Researcher: The target is a Roadblock/LAMTOR2 domain-containing protein from Acidobacteriota: MFKETLQAILERTDGSTGAMIMGTDGIAVEKLFTPEANDANLDVAAAEFTSLLRSARRTGEDIGLGGLKEMVVSTEGATVIMRLLSHEYFMVLAMRPEGNYGRGRFELRKAELQLSKEFVL

The starting nanobody, numbered sequentially along its chain, is: EVQLVESGGGLVQAGGSLRLFCAASGFTVSDAVMAWLRQAPGKRREWVALIWPSGSTRYAKSVKDRFTISRDNAKNTVSLQMNSLKPEDTAIYFCAKLSPSDFSQPDSWGQGTQVTVSS

Backbone model:
């Protein structure tokens, strides 16, 4: 179930290199990479992405914006989209900088809806 | 038993074209992520193109717009059309079934077919 969901995201998002379902404790629930990942440091960066997400969530709550839903980190070498599934879990989608942002965001929102229907997350 | 047999390699002039073929047995190609990989002398094996079960395709940057991966489900074959060939395309080309647990890793591949592009 989780792998099929991640596969669909990767398959449908041009430029995608990897996808993960993460606990907010920094532990990966599921992960899947395309050949484009080529030893990319997504695993190594998982703790850093989790830390960023937790900080963004805290900041939004502290200043009255409500709960975090999504954040995007765009760099010269990659774009990383993170979307909360629940208080305890989030998805990560990594892509090349020229990858299709809009498709990636759309596919993550679809996956969130599908997973929340099938699992208490 | 999974078997993959590549054919169609050879010697070609720069700017020329070749079409590679991969005959698969022991599984259905449309149920797997299929790929072409290549390995030049002294280099690491690298991915070239892949085709998803849905029919969607992806290409390495170095071959995009020159190479086309395709699949014939009735014959259970995968093909690679290579146009505008360059000397740097010289390599052994492998047809691969990618691991369902990690698409960056092949779990089966053939013996390979040599492609040599002369200047």
């Amino acid at each position: 179930m989780f792998k099929e969901t991640l596969q669909a995201i990767l398959e449908r998002t041009d430029g995608s290199t990897g996808a993960m379902i993460m606990g907010t404790d920094g532990i990966a629930v599921e992960k899947l990479f395309t050949p484009e990942a080529n030893d990319a440091n997504l695993d190594v960066a998982a703790a850093e992405f989790t830390s960023l997400l937790r900080s963004a969530r805290r900041t939004g709550e502290d200043i009255g914006l409500g709960g975090l839903k999504e954040m995007v980190v765009s760099t010269e070498g990659a774009t990383v989209i993170m979307r909360l599934l629940s208080h305890e879990y989030f998805m990560v989608l990594a892509m090349r900088p020229e990858g299709n942002y809009g498709r990636g965001r759309f596919e993550l929102r679809k996956a969130e809806l599908q997973l929340s229907k099938e699992f208490v997350l | 038993e999974v078997q993959l047999v590549e054919s169609g390699g050879g010697l070609v002039q720069a700017g020329g074209s070749l079409r590679l073929f991969c005959a698969a047995s022991g599984f259905t190609v449309s149920d797997a992520v299929m790929a072409w990989l290549r390995q030049a002398p002294g280099k690491r094996r690298e991915w070239v193109a892949l085709i998803w079960p849905s029919g969607s395709t992806r290409y390495a940057k170095s071959v995009k717009d020159r190479f086309t991966i395709s699949r014939d489900n009735a014959k259970n074959t995968v093909s690679l059309q290579m146009n505008s060939l360059k000397p740097e395309d010289t390599a052994i080309y492998f047809c691969a079934k990618l691991s369902p647990s990690d698409f960056s890793q092949p779990d089966s591949w053939g013996q390979g077919t040599q492609v040599t592009v002369s200047s």

Modeller: Every structure and outcome here is a computed prediction, not a laboratory measurement.

Researcher: With W52T in the binder, would you expect stronger or weaker binding?

Modeller: Far weaker. W52, in CDR2, lies against target Q7, L10, E11 and T34, mostly on a helix. Threonine probably covers too little of that surface, and the mutant has no reliable pose.

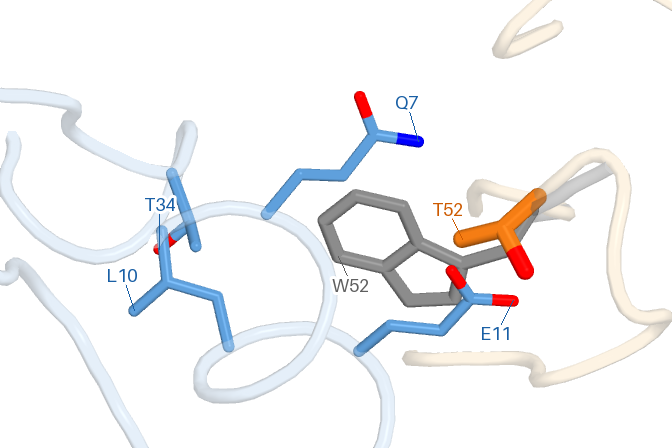
W52T overlaid on the earlier pose, with the old side chain gray, the new one orange, and target Q7, L10, E11 and T34 blue. Each close-up shows one of several predicted models, with close polar atoms joined by dashes; only those that persist from model to model count as bonds in the text.

Researcher: Does binding survive W52K intact?

Modeller: No, predicted binding weakens greatly, with no dependable placement. Lysine is longer and could pair with target E11, but apparently cannot stand in for a flat aromatic face. W52 stays.

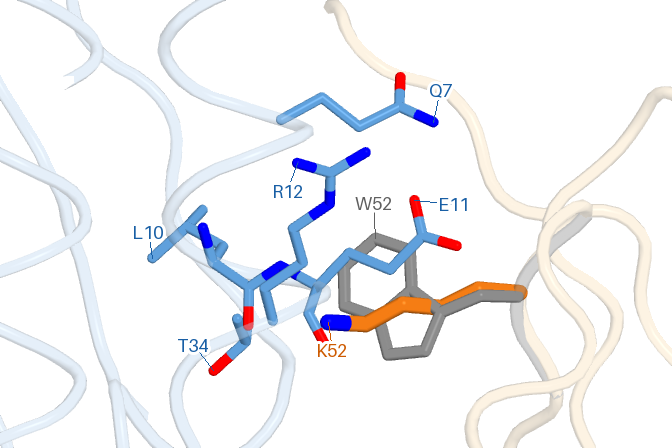
W52K overlaid on the earlier pose, beside target Q7, L10, E11 and T34.

Researcher: Does S56R loosen the hold on the target?

Modeller: No, the predicted hold is about the same. In CDR2, S56 only grazes target E11. Arginine rests against E11, hydrogen-bonds to its backbone and forms a salt bridge with target D14. These added contacts bring no evident benefit, so serine stays.

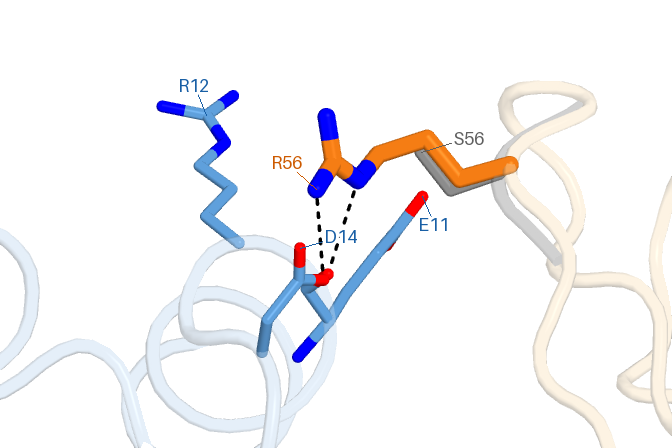
S56R with target E11, R12 and D14.

Researcher: Does S54Y/P100A reduce binding?

Modeller: Yes, it reduces predicted binding. S54 in CDR2 hydrogen-bonds to target E11 through both backbone and side chain, while P100 in CDR3 just brushes target K3 and L32. The mutant's pose is uncertain, and this pair alone cannot separate the effects.

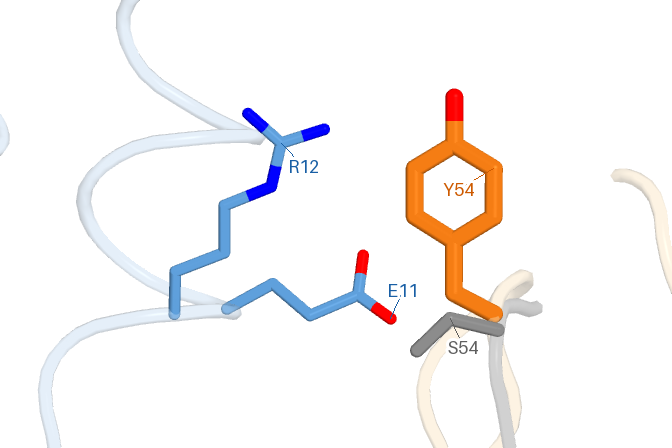
S54Y with target E11 and R12.

Researcher: Is S54Y alone worse at binding than the running best?

Modeller: Yes, it is predicted to be worse, so tyrosine does harm even with P100 retained. Its contacts are unresolved, but the ring may be too bulky where serine approaches target E11.

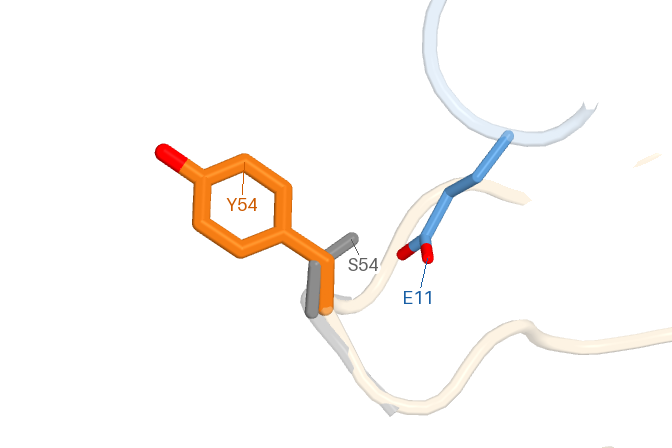
S54Y with target E11.

Researcher: True or false: relative to the running best, W52R/S56H would favor binding.

Modeller: False; it is predicted to disfavor binding heavily, leaving no trustworthy pose. Losing the binder's W52 ring from the target helix could suffice, as with threonine and lysine. The effect of histidine at the lightly engaged position 56 is unknown.

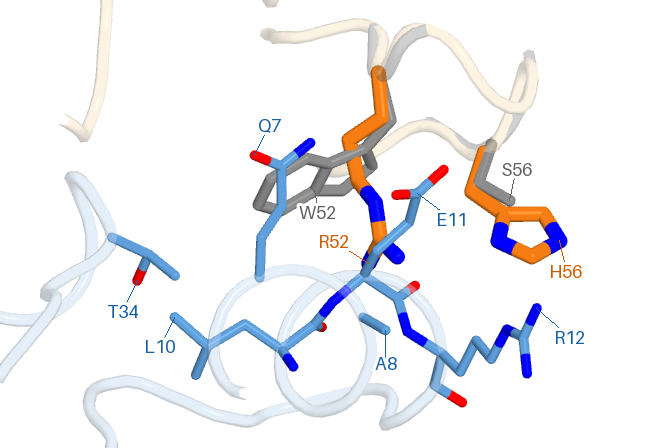
W52R/S56H overlaid on the earlier pose, near target Q7, L10, E11 and T34.

Researcher: Would S54T/R58N make a stronger or weaker binder?

Modeller: Weaker, by prediction, with uncertain placement. R58 in CDR2 hydrogen-bonds to the backbones of target L10, T13 and S16 and to the S16 side chain, and forms a salt bridge with target E36. Short, neutral asparagine probably cannot reproduce that network, though threonine's branching at 54 may also hurt.

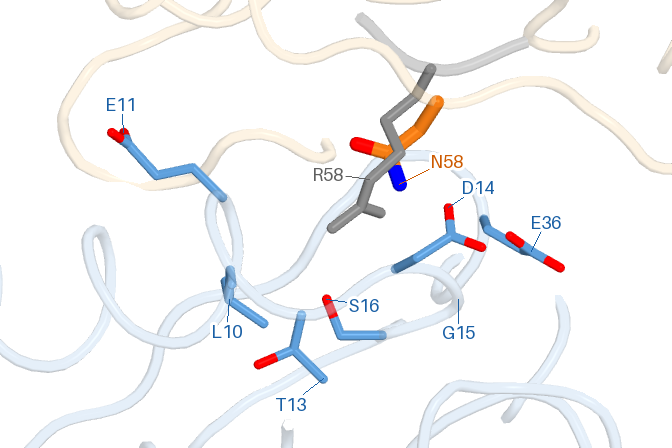
R58N with target L10, T13, S16 and E36.

Researcher: Does binding survive R58Y/L98N intact?

Modeller: No, modelled binding weakens sharply, and no clear pose emerges. The binder gives up arginine's charged, hydrogen-bonding tip, while L98 in CDR3, which lay against target P35, becomes polar. Either change could matter.

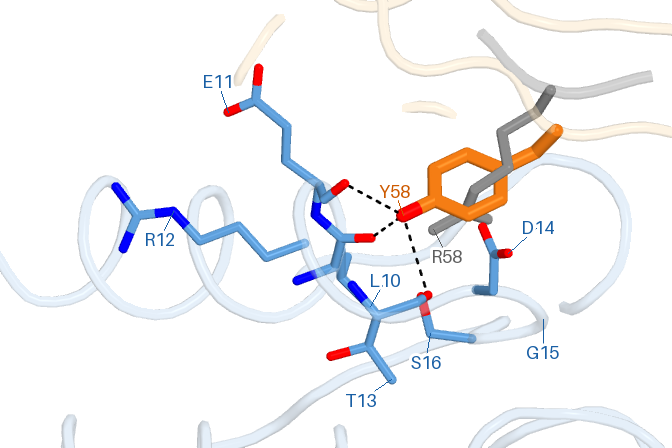
R58Y with target L10, T13, D14 and S16.

Researcher: Does S54Q/S104V loosen the binder's hold?

Modeller: Yes, the expected hold is much reduced. Glutamine may crowd target E11. S104 in CDR3 shares a backbone hydrogen bond with target F33, which valine could in principle keep. Without a reliable pose, the cause stays open.

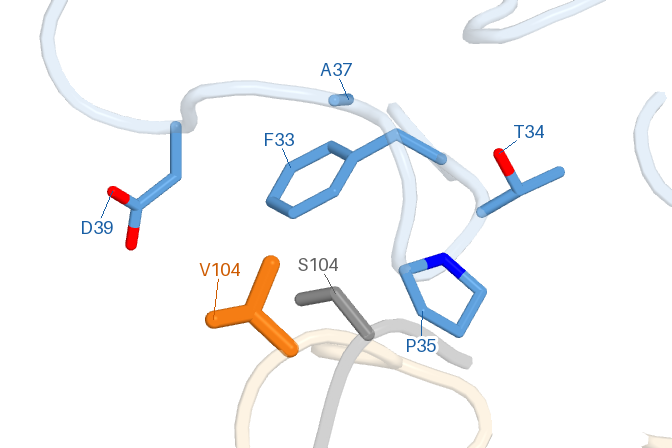
S104V with target F33, T34, P35 and D39.

Researcher: Does P53Y/R58I reduce binding?

Modeller: Yes, computed binding falls greatly, and the new contacts are uncertain. Isoleucine cannot supply the side-chain hydrogen bonds or salt bridge of binder R58. P53 only skims target Q7 and E11, but replacing it might also reshape CDR2.

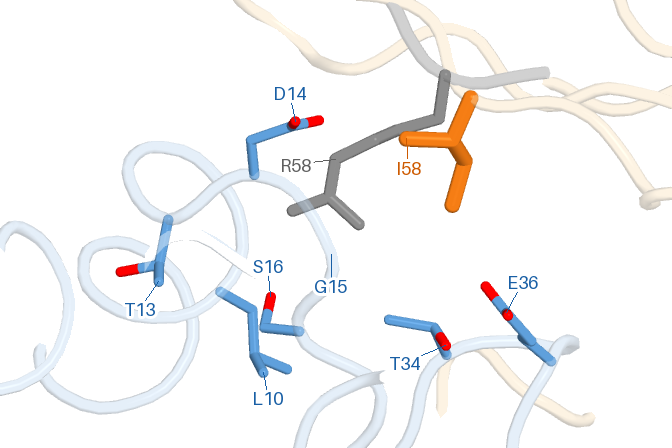
R58I with target L10, T13, S16 and E36.

Researcher: Is S54G/F103Y worse at binding than the running best?

Modeller: No, it is predicted to be better, and it succeeds the starting design as the running best. Glycine keeps the backbone hydrogen bond to target E11, so serine's hydroxyl seems dispensable. In CDR3, F103 lay against target Q7 and L32 and paired backbones with F33. Tyrosine retains all that, adds a hydrogen bond to Q7, and also contacts target L10 and F33. Its hydroxyl plausibly suits this partly polar patch, though neither replacement is isolated.

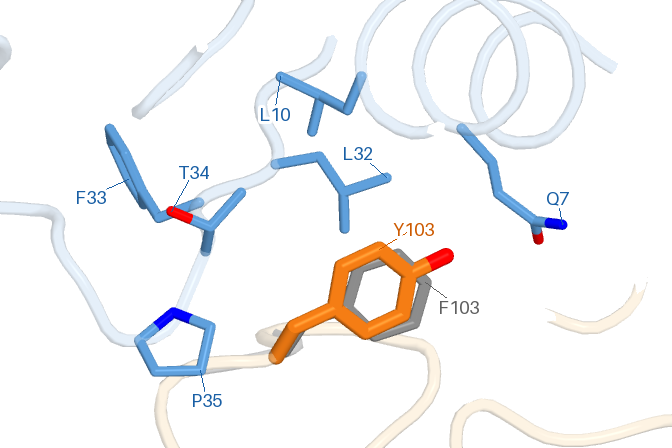
F103Y with target Q7, L10, L32 and F33.

Researcher: True or false: G54P/S104G would favor binding over the running best.

Modeller: False; predicted binding is far poorer, with no settled pose. Proline restricts the backbone and lacks an amide hydrogen, which may break the bond from binder G54 to target E11. Binder S104 now only brushes target F33, T34, P35 and D39, but glycine there could loosen CDR3.

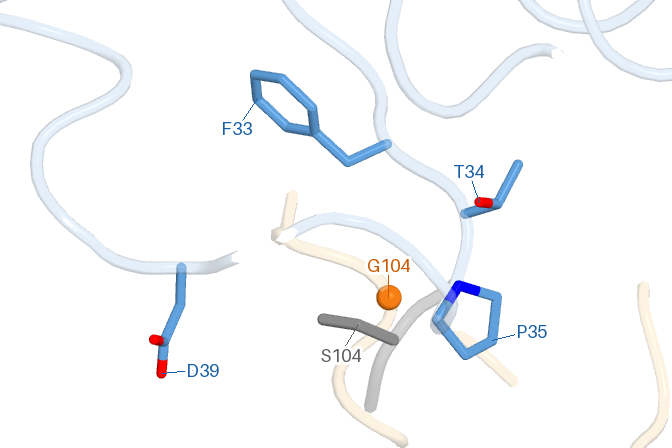
S104G with target F33, T34, P35 and D39.

Researcher: Would W52F give a stronger or weaker binder?

Modeller: Stronger in the prediction, and it is carried forward. Phenylalanine keeps the packing against target L10 and E11 while giving up Q7 and T34. Binder G55 and S56 gain hydrogen bonds to E11, and binder Y103 now reaches T34. The smaller aromatic ring may let CDR2 settle closer to the helix.

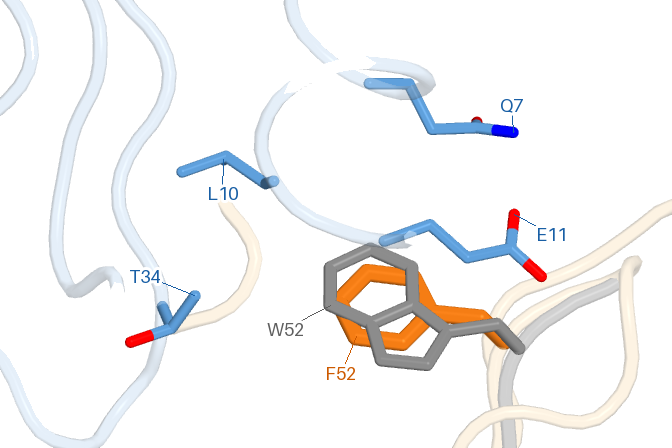
W52F with target Q7, L10, E11 and T34.

Researcher: Does binding survive S56K/D102W intact?

Modeller: No, it is predicted to weaken greatly. Lysine still touches target E11 but loses serine's hydrogen bond to that backbone. In CDR3, D102 scarcely met target L32 and F33, whereas tryptophan lies against K31 and F33. The lost bond, added bulk or altered charge may outweigh that packing.

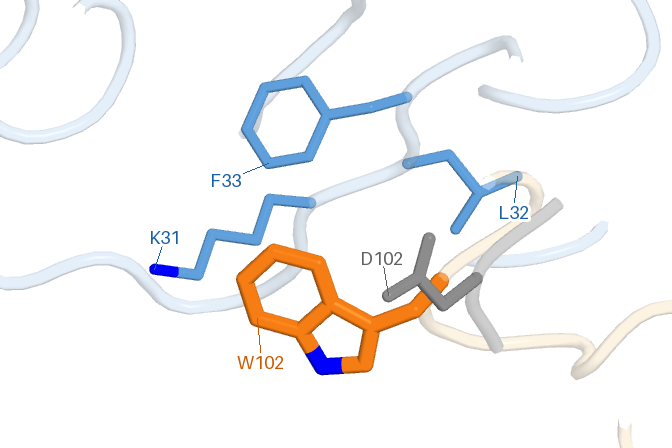
D102W with target K31, L32 and F33.

Researcher: Does Y103W loosen the hold on the target?

Modeller: Yes, the modelled hold is far weaker, so tyrosine stays. Tryptophan contacts target Q7, L10, L32 and T34 and keeps the backbone bond to F33, but loses the hydrogen bond to Q7. Binder G55 and S56 also lose their bonds to target E11. The larger ring may shift the binder, at a cost unmet by new contacts from binder R58, L98 and S104 to target D14, P35 and F33, respectively.

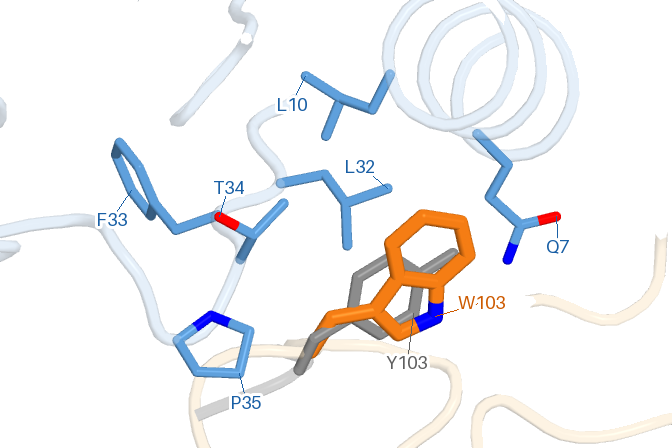
Y103W with target Q7, L10, L32, F33 and T34.

Researcher: Does S99N/S101N reduce binding?

Modeller: No, it increases predicted binding, and both CDR3 replacements are kept. S101 only grazed target K31 and L32, whereas N101 rests against target K3 and hydrogen-bonds to it, plausibly through its longer reach. Binder position 99 has no steady target contact before or after, though an indirect contribution remains possible.

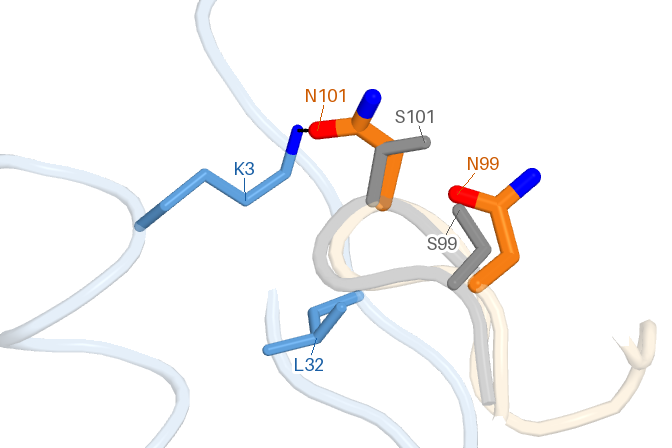
S99N/S101N with target K3 and L32.

Researcher: Which design is best overall?

Modeller: The one carrying W52F/S54G/S99N/S101N/F103Y: EVQLVESGGGLVQAGGSLRLFCAASGFTVSDAVMAWLRQAPGKRREWVALIFPGGSTRYAKSVKDRFTISRDNAKNTVSLQMNSLKPEDTAIYFCAKLNPNDYSQPDSWGQGTQVTVSS

It is predicted to bind far better than the start, with moderate confidence in its interface.

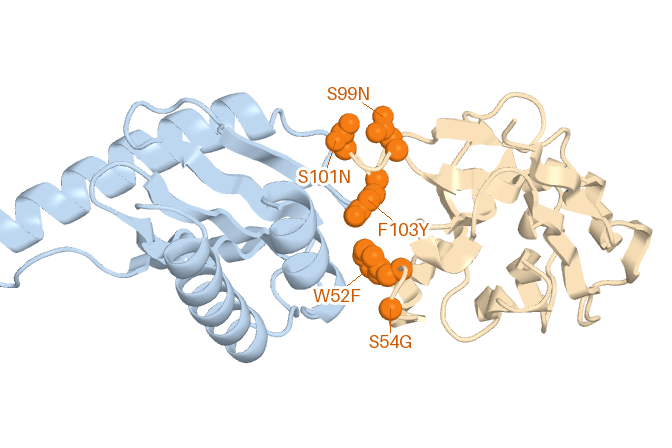
The final complex, with the target pale blue, the binder pale orange and side chains differing from the start as orange spheres.

Researcher: What does this target want from a binder?

Modeller: In CDR2, the predictions favor a compact aromatic at 52 against target L10 and E11, followed by small residues, G54, G55 and S56, that hydrogen-bond to E11. They favor keeping R58 for the backbone of target L10, T13 and S16 and the charge of E36, although it was only ever replaced alongside another residue.

In CDR3, they favor Y103 against target Q7, L32, F33 and T34, with backbone pairing to F33; its hydrogen bond to Q7 is not seen in the final model. Binder N101 offers target K3 a polar partner. Framework W47 and L50, never varied, provide hydrophobic cover for target P35.

The predictions argue against small polar or positively charged residues at binder position 52, bulk and probably proline at 54, and tryptophan at 103. New contacts alone do not ensure better predicted binding, especially when hydrogen bonds to target E11 are lost in exchange.